The target was the excreted virulence factor EspC (type VII ESX diderm) from Streptomyces.

Target sequence: MNPEHRPDAAPQGRPPGYNAPNPLQDVAASAPATARYLADIQRVVRDTERHLATLADETSVHLRGTHLQGDRFWHAKNRARPVEKALRKVLRDAKNLAADLEAAAYSRHAFDENCANTVKERKEKELEKQRKKNPQQIPPMPAAPPGLHSKPESGYASPVSNIHDLRGRESA

Starting minibinder sequence: SINPIAAALAAALSVLRALFNNKGYDPEKAKRELRELKEEVENSPDGSPDVVRLIERFIELVEAMAQ

In silico complex, binder last:
Amino acid sequence: MNPEHRPDAAPQGRPPGYNAPNPLQDVAASAPATARYLADIQRVVRDTERHLATLADETSVHLRGTHLQGDRFWHAKNRARPVEKALRKVLRDAKNLAADLEAAAYSRHAFDENCANTVKERKEKELEKQRKKNPQQIPPMPAAPPGLHSKPESGYASPVSNIHDLRGRESA
Amino acid sequence: SINPIAAALAAALSVLRALFNNKGYDPEKAKRELRELKEEVENSPDGSPDVVRLIERFIELVEAMAQ
């Protein structure tokens, strides 16, 4: 009997105690999916930041104006300070988290672009090597029609043509 | 939504809003609810230490308000 399978190996209906793919495995495999996932979190964090920034201002005014019987002029300010400090810490941590989420999404996008560029550059180098070895295997450019030289155009060179329609084995 | 971390943060923010907007809201209940949300993130396979720390700051804020 396999311990990973536990006897109930439970059998059915649920993954065994194996390490099933992390629920985020599909997200991690895709840069757009990763960006959406991080953006969902960032949206809540920025909403938190916005509310806490407003709350911090209003709370400071309110607490610093809350005087108790027997207070001297500095007592309300001193009582407010732990709350003001806690609000600033939360606001700073939320701001930092939102920035880190954005940076992570950007970094994943940059990784994917780097990979794509590398593949493209290697493919172009391979094609260039093949071209140098076997020049006549490059599809020939269709012969330009000779007639273009017979139509001077005023003003702009003749454009024209049949332009560059290259030929012969052109496909698609 | 399928993003449980974003949902946990939104719930934590809702706890703070309830405490700030409702003078009868119990700070000990708020701390208990925040601790439960913190544990959900800690136990999540996709939990982030930064999210856990932010929820810990929410708990610290509730404690500072209760003094």

All structures and binding outcomes described here were computed, and none was measured experimentally.

## Candidate 1: S14A

With S14A in helix 1, the binder ranked far better than the starting design and became the current lead. Neither serine nor alanine made lasting contact with the target, so contacts did not explain the gain. Alanine favors helices and may have stabilized this one.

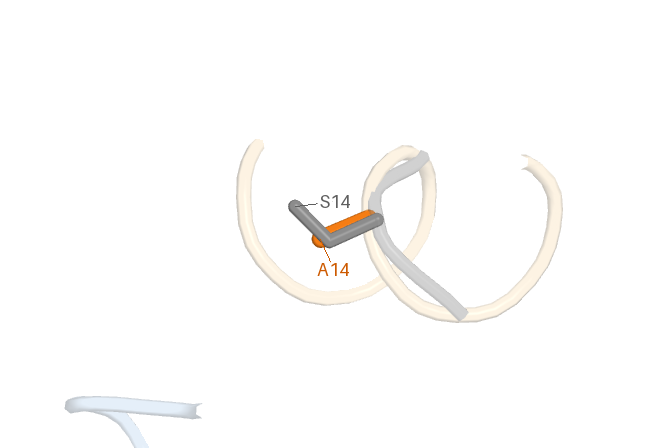
S14A is shown with the old side chain in gray and the new in orange; target residues, blue in these close-ups, are too distant to appear. Here and below, any dashes link polar atoms that lie close in one sampled model; the text goes by what most predictions agree on, which may be fewer bonds.

## Candidate 2: D46G

The loop substitution D46G raised predicted affinity and was carried forward. Asp46 had rested against target Leu24, which glycine only grazed. Removing a charge beside a hydrophobic residue, or freeing the loop backbone, may have helped.

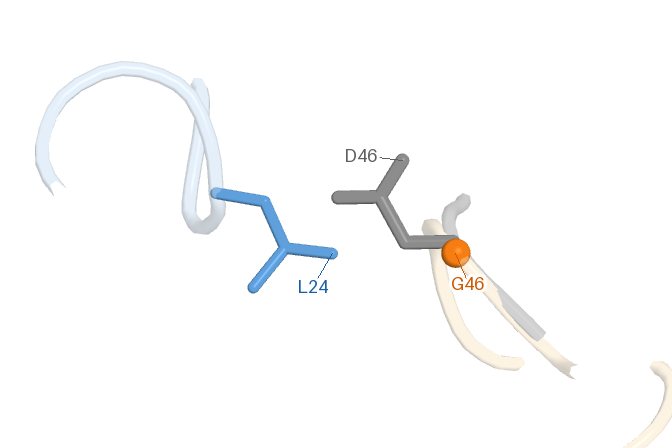
D46G is shown with target Leu24.

## Candidate 3: R57Y, A64G

Together, R57Y and A64G in helix 3 ranked far worse than the current lead and were discarded. No binding mode could be reliably modelled. Arg57 had formed a salt bridge with target Asp93 and lain against Lys89 and Val90, while Ala64 had touched target Val83. Tyrosine cannot form that bridge and glycine tends to destabilize helices, so either could have been responsible.

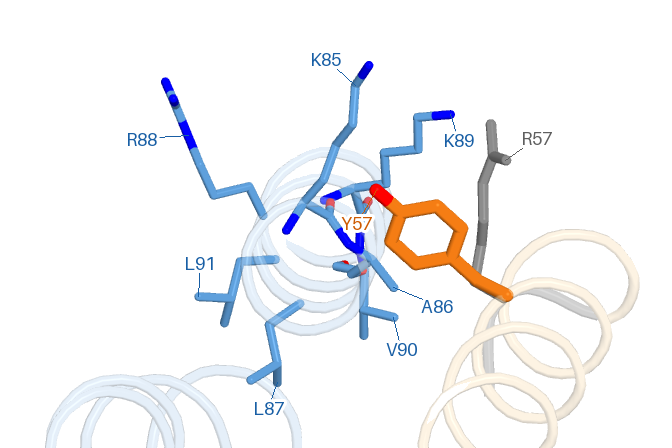
R57Y, overlaid on the earlier design's pose, is shown with target Lys85 through Leu91.

## Candidate 4: N3L, D50E, R53N

Combining N3L, D50E and R53N was predicted to be strongly deleterious, leaving the binder's placement uncertain and the lead unchanged. Asn3, in the N-terminal loop, had hydrogen-bonded to the backbone of target Tyr37, which a leucine side chain cannot do. In helix 3, D50E retained a negative charge at a position near target Asp100, and Arg53 had only brushed target Asp93.

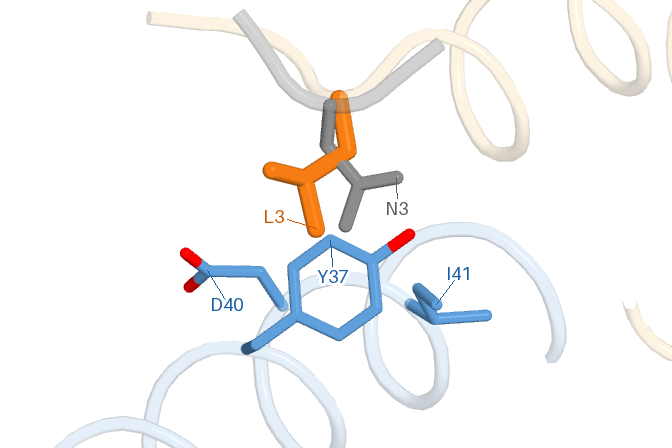
N3L is shown with target Tyr37, Asp40 and Ile41.

## Candidate 5: S1T, N3Q

Predicted affinity was much lower with S1T and N3Q, which were not kept. The model found no dependable arrangement for the complex. Ser1 had made no persistent contact, so suspicion fell on position 3, where the longer glutamine may not have reproduced the hydrogen bond to target Tyr37.

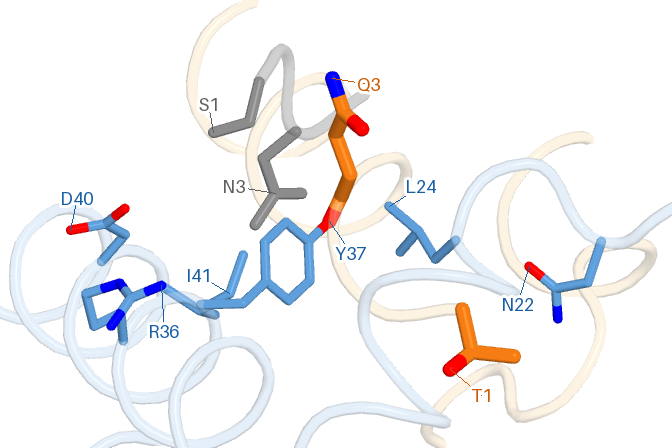
N3Q and S1T are shown with nearby target residues, including Tyr37, Asp40 and Ile41.

## Candidate 6: L13H, F20V

The helix 1 pair L13H and F20V ranked better and gave the new lead. Leu13 had lain against target Asp47 and Thr48, whereas histidine contacted Thr48 and His51 and hydrogen-bonded to both. Val20 kept the contact that Phe20 had made with target Leu55 but lost the one with Leu52. Elsewhere, binder Pro45 gained packing against target Leu24, and Arg57 against target Asp93. Matching a polar patch with histidine plausibly helped, although the substitutions were not separated.

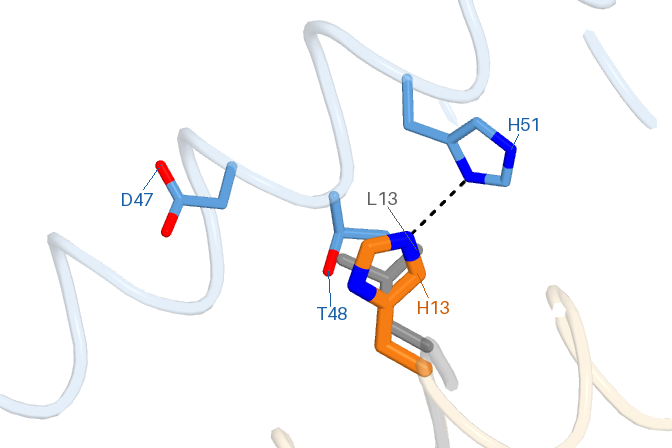
L13H is shown with target Asp47, Thr48 and His51.

## Candidate 7: N3Y, L54V

The candidate carrying N3Y and L54V ranked far worse and was dropped. Its position on the target was unresolved. Bulky tyrosine may have disrupted the hydrogen bonding of position 3 to target Tyr37. In helix 3, the shorter valine may have failed to reach target Asp93 and Ala94 as Leu54 had.

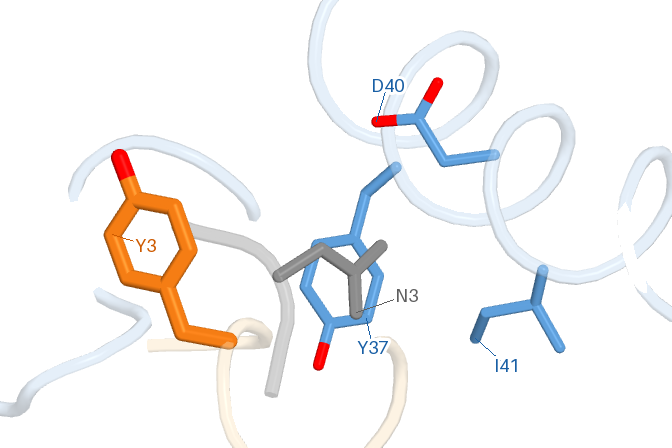
N3Y, overlaid on the earlier design's pose, is shown with target Tyr37, Asp40 and Ile41.

## Candidate 8: L19F, S48L, D50G

Jointly, L19F, S48L and D50G were predicted to be beneficial, and all entered the current lead. Position 19 in helix 1 remained outside the interface. Loop residue Leu48, unlike the serine before it, lightly touched target Leu38, Ile41 and Leu101. Gly50 grazed target Leu97 and no longer presented a negative charge to Asp100. Binder Leu16 also gained contact with target Leu52, while Pro45 lost contact with target Pro23. Reduced repulsion and added hydrophobic contact were both plausible causes.

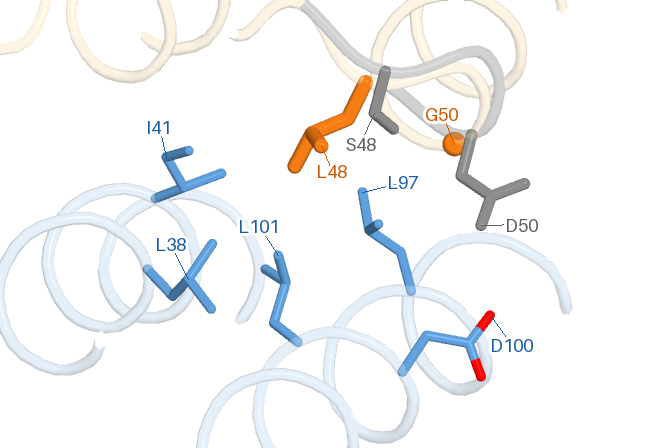
D50G and S48L are shown with target Leu38, Ile41, Leu97, Asp100 and Leu101.

## Candidate 9: R17Q, E36I

Predicted affinity was essentially unchanged by R17Q and E36I, so the current lead stood. Gln17 in helix 1 lay against target His51 as arginine had, suggesting that this contact did not need a positive charge. Position 36 in helix 2 engaged the target with neither side chain.

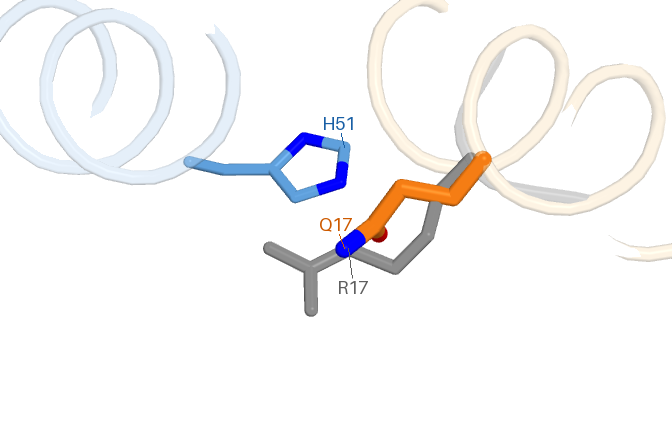
R17Q is shown with target His51.

## Candidate 10: I5W, G50Y, L54F

Introducing I5W, G50Y and L54F lowered predicted affinity sharply, and none was retained. Trp5 in helix 1 added target Tyr37 to the existing Ile41 contact, and Tyr50 pressed against target Leu97, which glycine had only skimmed. Phe54 reached target Thr48, Val90 and Leu97 as well as Asp93 and Ala94. The broader contact did not explain the loss, though the large rings may have crowded the interface.

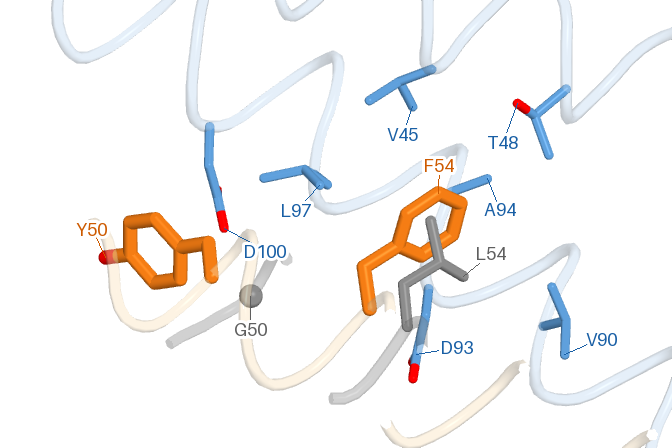
L54F and G50Y are shown with target residues including Thr48, Val90, Asp93, Ala94 and Leu97.

## Candidate 11: F58M

F58M in helix 3 was predicted to be neutral and was not adopted. Phenylalanine had sat firmly against target Thr48 and Val90, which methionine touched only lightly. A new contact between binder Leu9 and target Val45 may have compensated.

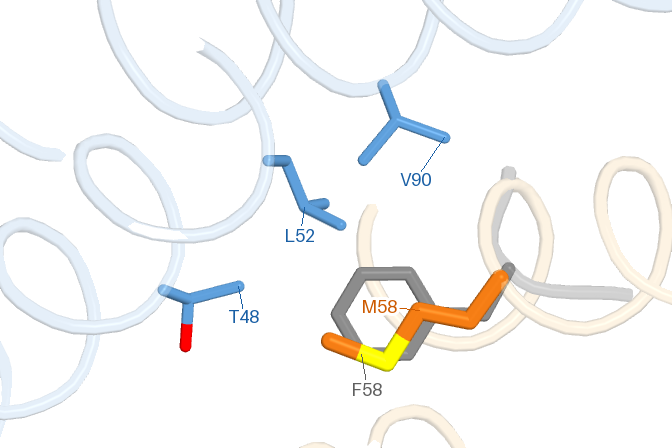
F58M is shown with target Thr48, Leu52 and Val90.

## Candidate 12: E36I

On its own, E36I ranked about level with the current lead, which was retained. Neither residue made a stable target contact. The result suggested that R17Q had also been roughly neutral in candidate 9.

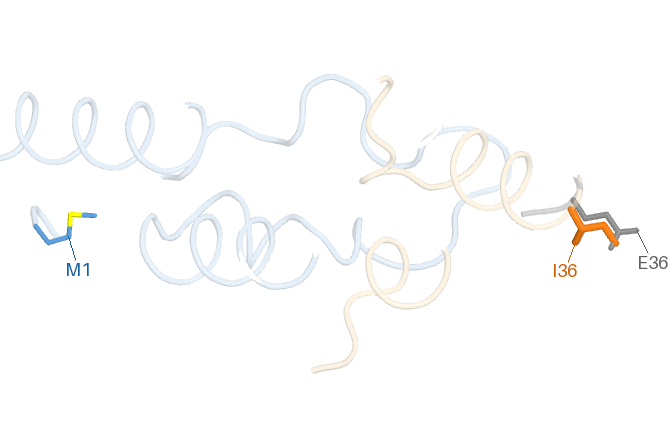
E36I is shown with target Met1.

## Candidate 13: L61I

L61I in helix 3 left predicted affinity about the same and was not carried forward. Isoleucine preserved the contacts with target Ala86 and Leu87 and added Val90, while binder Leu9 reached target Val45. This hydrophobic patch appeared to accept either isomer.

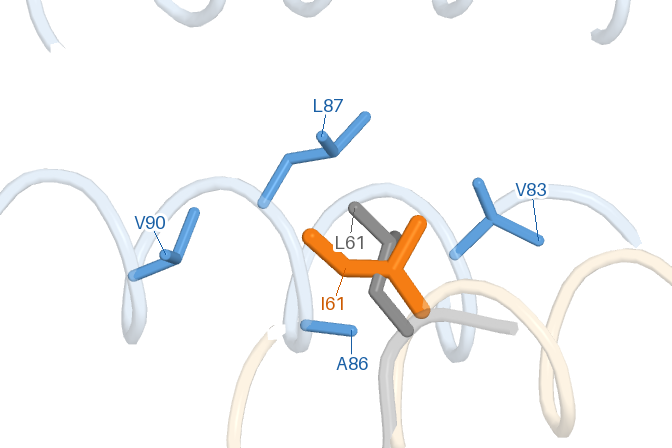
L61I is shown with target Val83, Ala86, Leu87 and Val90.

## Candidate 14: R53Y

The ranking hardly moved with R53Y, and the lead kept its arginine. Arg53 had leaned against target Asp93, whereas tyrosine had no regular partner. Binder Arg57 also ceased to lie near the positively charged target Arg92. Either these effects offset each other or both were minor.

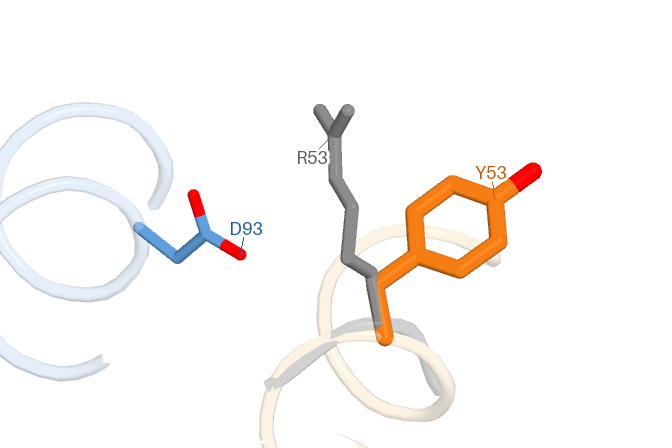
R53Y is shown with target Asp93.

## Candidate 15: N3D, L16M, M65A

The set N3D, L16M and M65A ranked far worse and was set aside. No reliable complex emerged. Aspartate lacks the hydrogen-bond donor of Asn3 and would bring a negative charge near target Asp40. Leu16 had contacted target Leu52, and Met65 in helix 3 had covered target Val83, which alanine might not reach. Their individual effects could not be distinguished.

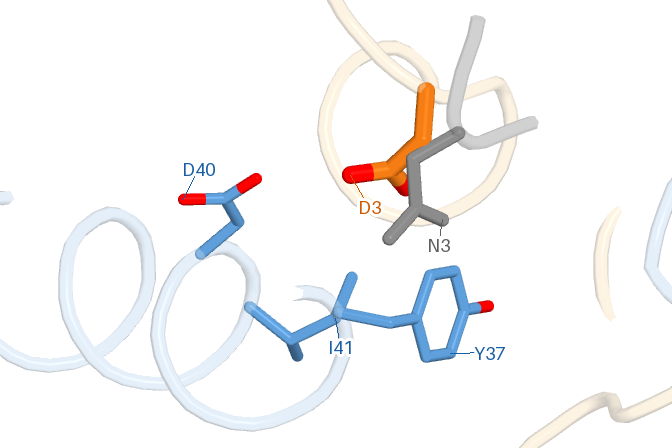
N3D is shown with target Tyr37, Asp40 and Ile41.

## Candidate 16: A6L

Predicted affinity was lower with A6L in helix 1, so alanine stayed. Leucine kept the contacts with target Asp40 and Ile41 and added Val44, but binder Asn3 lost its hydrogen bond to the target Tyr37 backbone and its contact with Asp40. The larger side chain probably displaced the binder's N-terminal end.

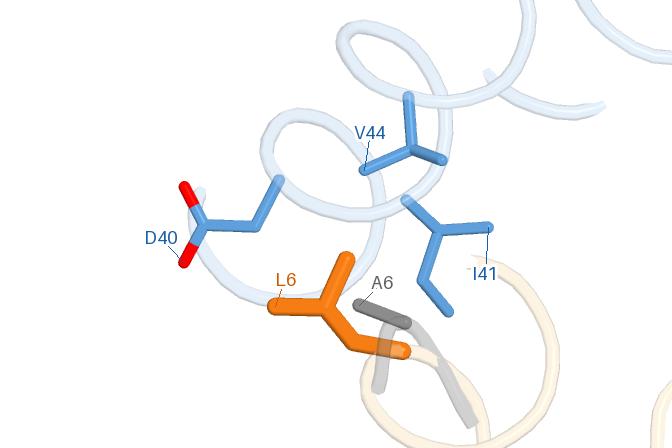
A6L is shown with target Asp40, Ile41 and Val44.

## Candidate 17: N3H, L9F, L61K

N3H, L9F and L61K together were predicted to be highly deleterious and did not replace the current lead. The binder could not be placed with confidence. Histidine altered the hydrogen-bonding partner of target Tyr37, phenylalanine added bulk where Leu9 had met target Val44, and lysine put a charge where Leu61 had met target Ala86 and Leu87. Any of these could have contributed.

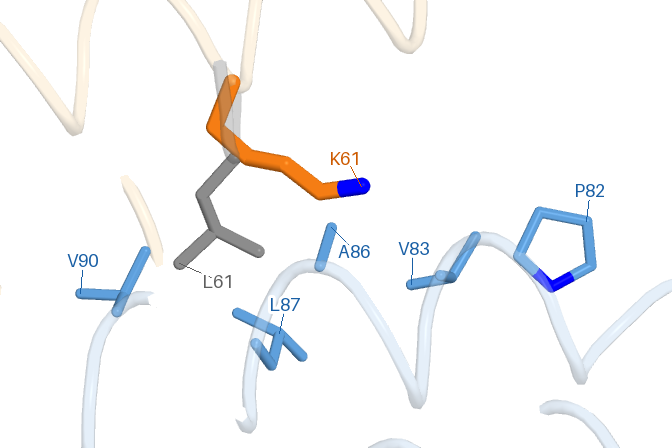
L61K is shown with target Pro82, Val83, Ala86, Leu87 and Val90.

## Resulting design

Candidate 8 was the best overall, carrying L13H, S14A, L19F, F20V, D46G, S48L and D50G. It ranked far better than the starting design, and its interface was predicted with confidence.

Final sequence: SINPIAAALAAAHAVLRAFVNNKGYDPEKAKRELRELKEEVENSPGGLPGVVRLIERFIELVEAMAQ

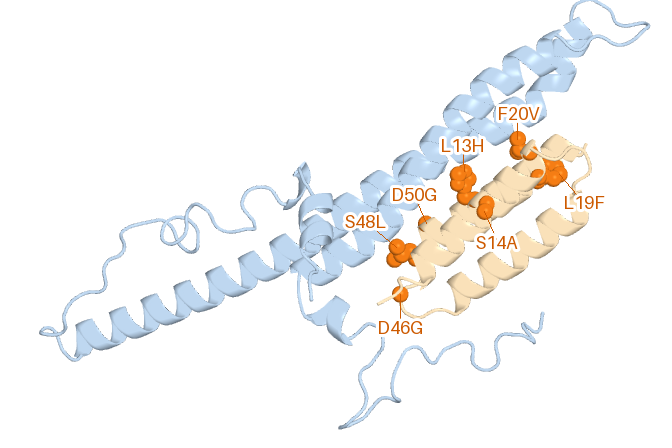
The final complex is shown with the target in pale blue, the binder in pale orange and side chains differing from the start as orange spheres.

The predictions favored a binder that laid helices 1 and 3 along the target's helices with closely fitting, mostly hydrophobic side chains. In helix 1, Ile5, Ala6, Leu9 and Ala10 covered target Ile41 and Val44, with position 6 best kept small, while Leu16 and Val20 met target Leu52 and Leu55. In helix 3, Leu54, Phe58, Leu61, Ala64 and Met65 covered the target surface from Ala94 to Val83. Methionine at 58 and isoleucine at 61 were tolerated.

The favored polar contacts joined binder Asn3 to the target Tyr37 backbone, His13 to target Thr48 and His51, and Arg57 to target Asp93. Every candidate replacing Asn3 or Arg57 ranked far worse, although each carried other substitutions. Positions 17, 36 and 53 appeared more permissive, and alanine was preferred to serine at 14, outside the interface.

The predictions argued against an acidic residue at binder position 46 and, less directly, at 50 near target Asp100. They also disfavored extra bulk at 6 and the combination of large aromatics at 5, 50 and 54, even though both enlarged the contact with the target.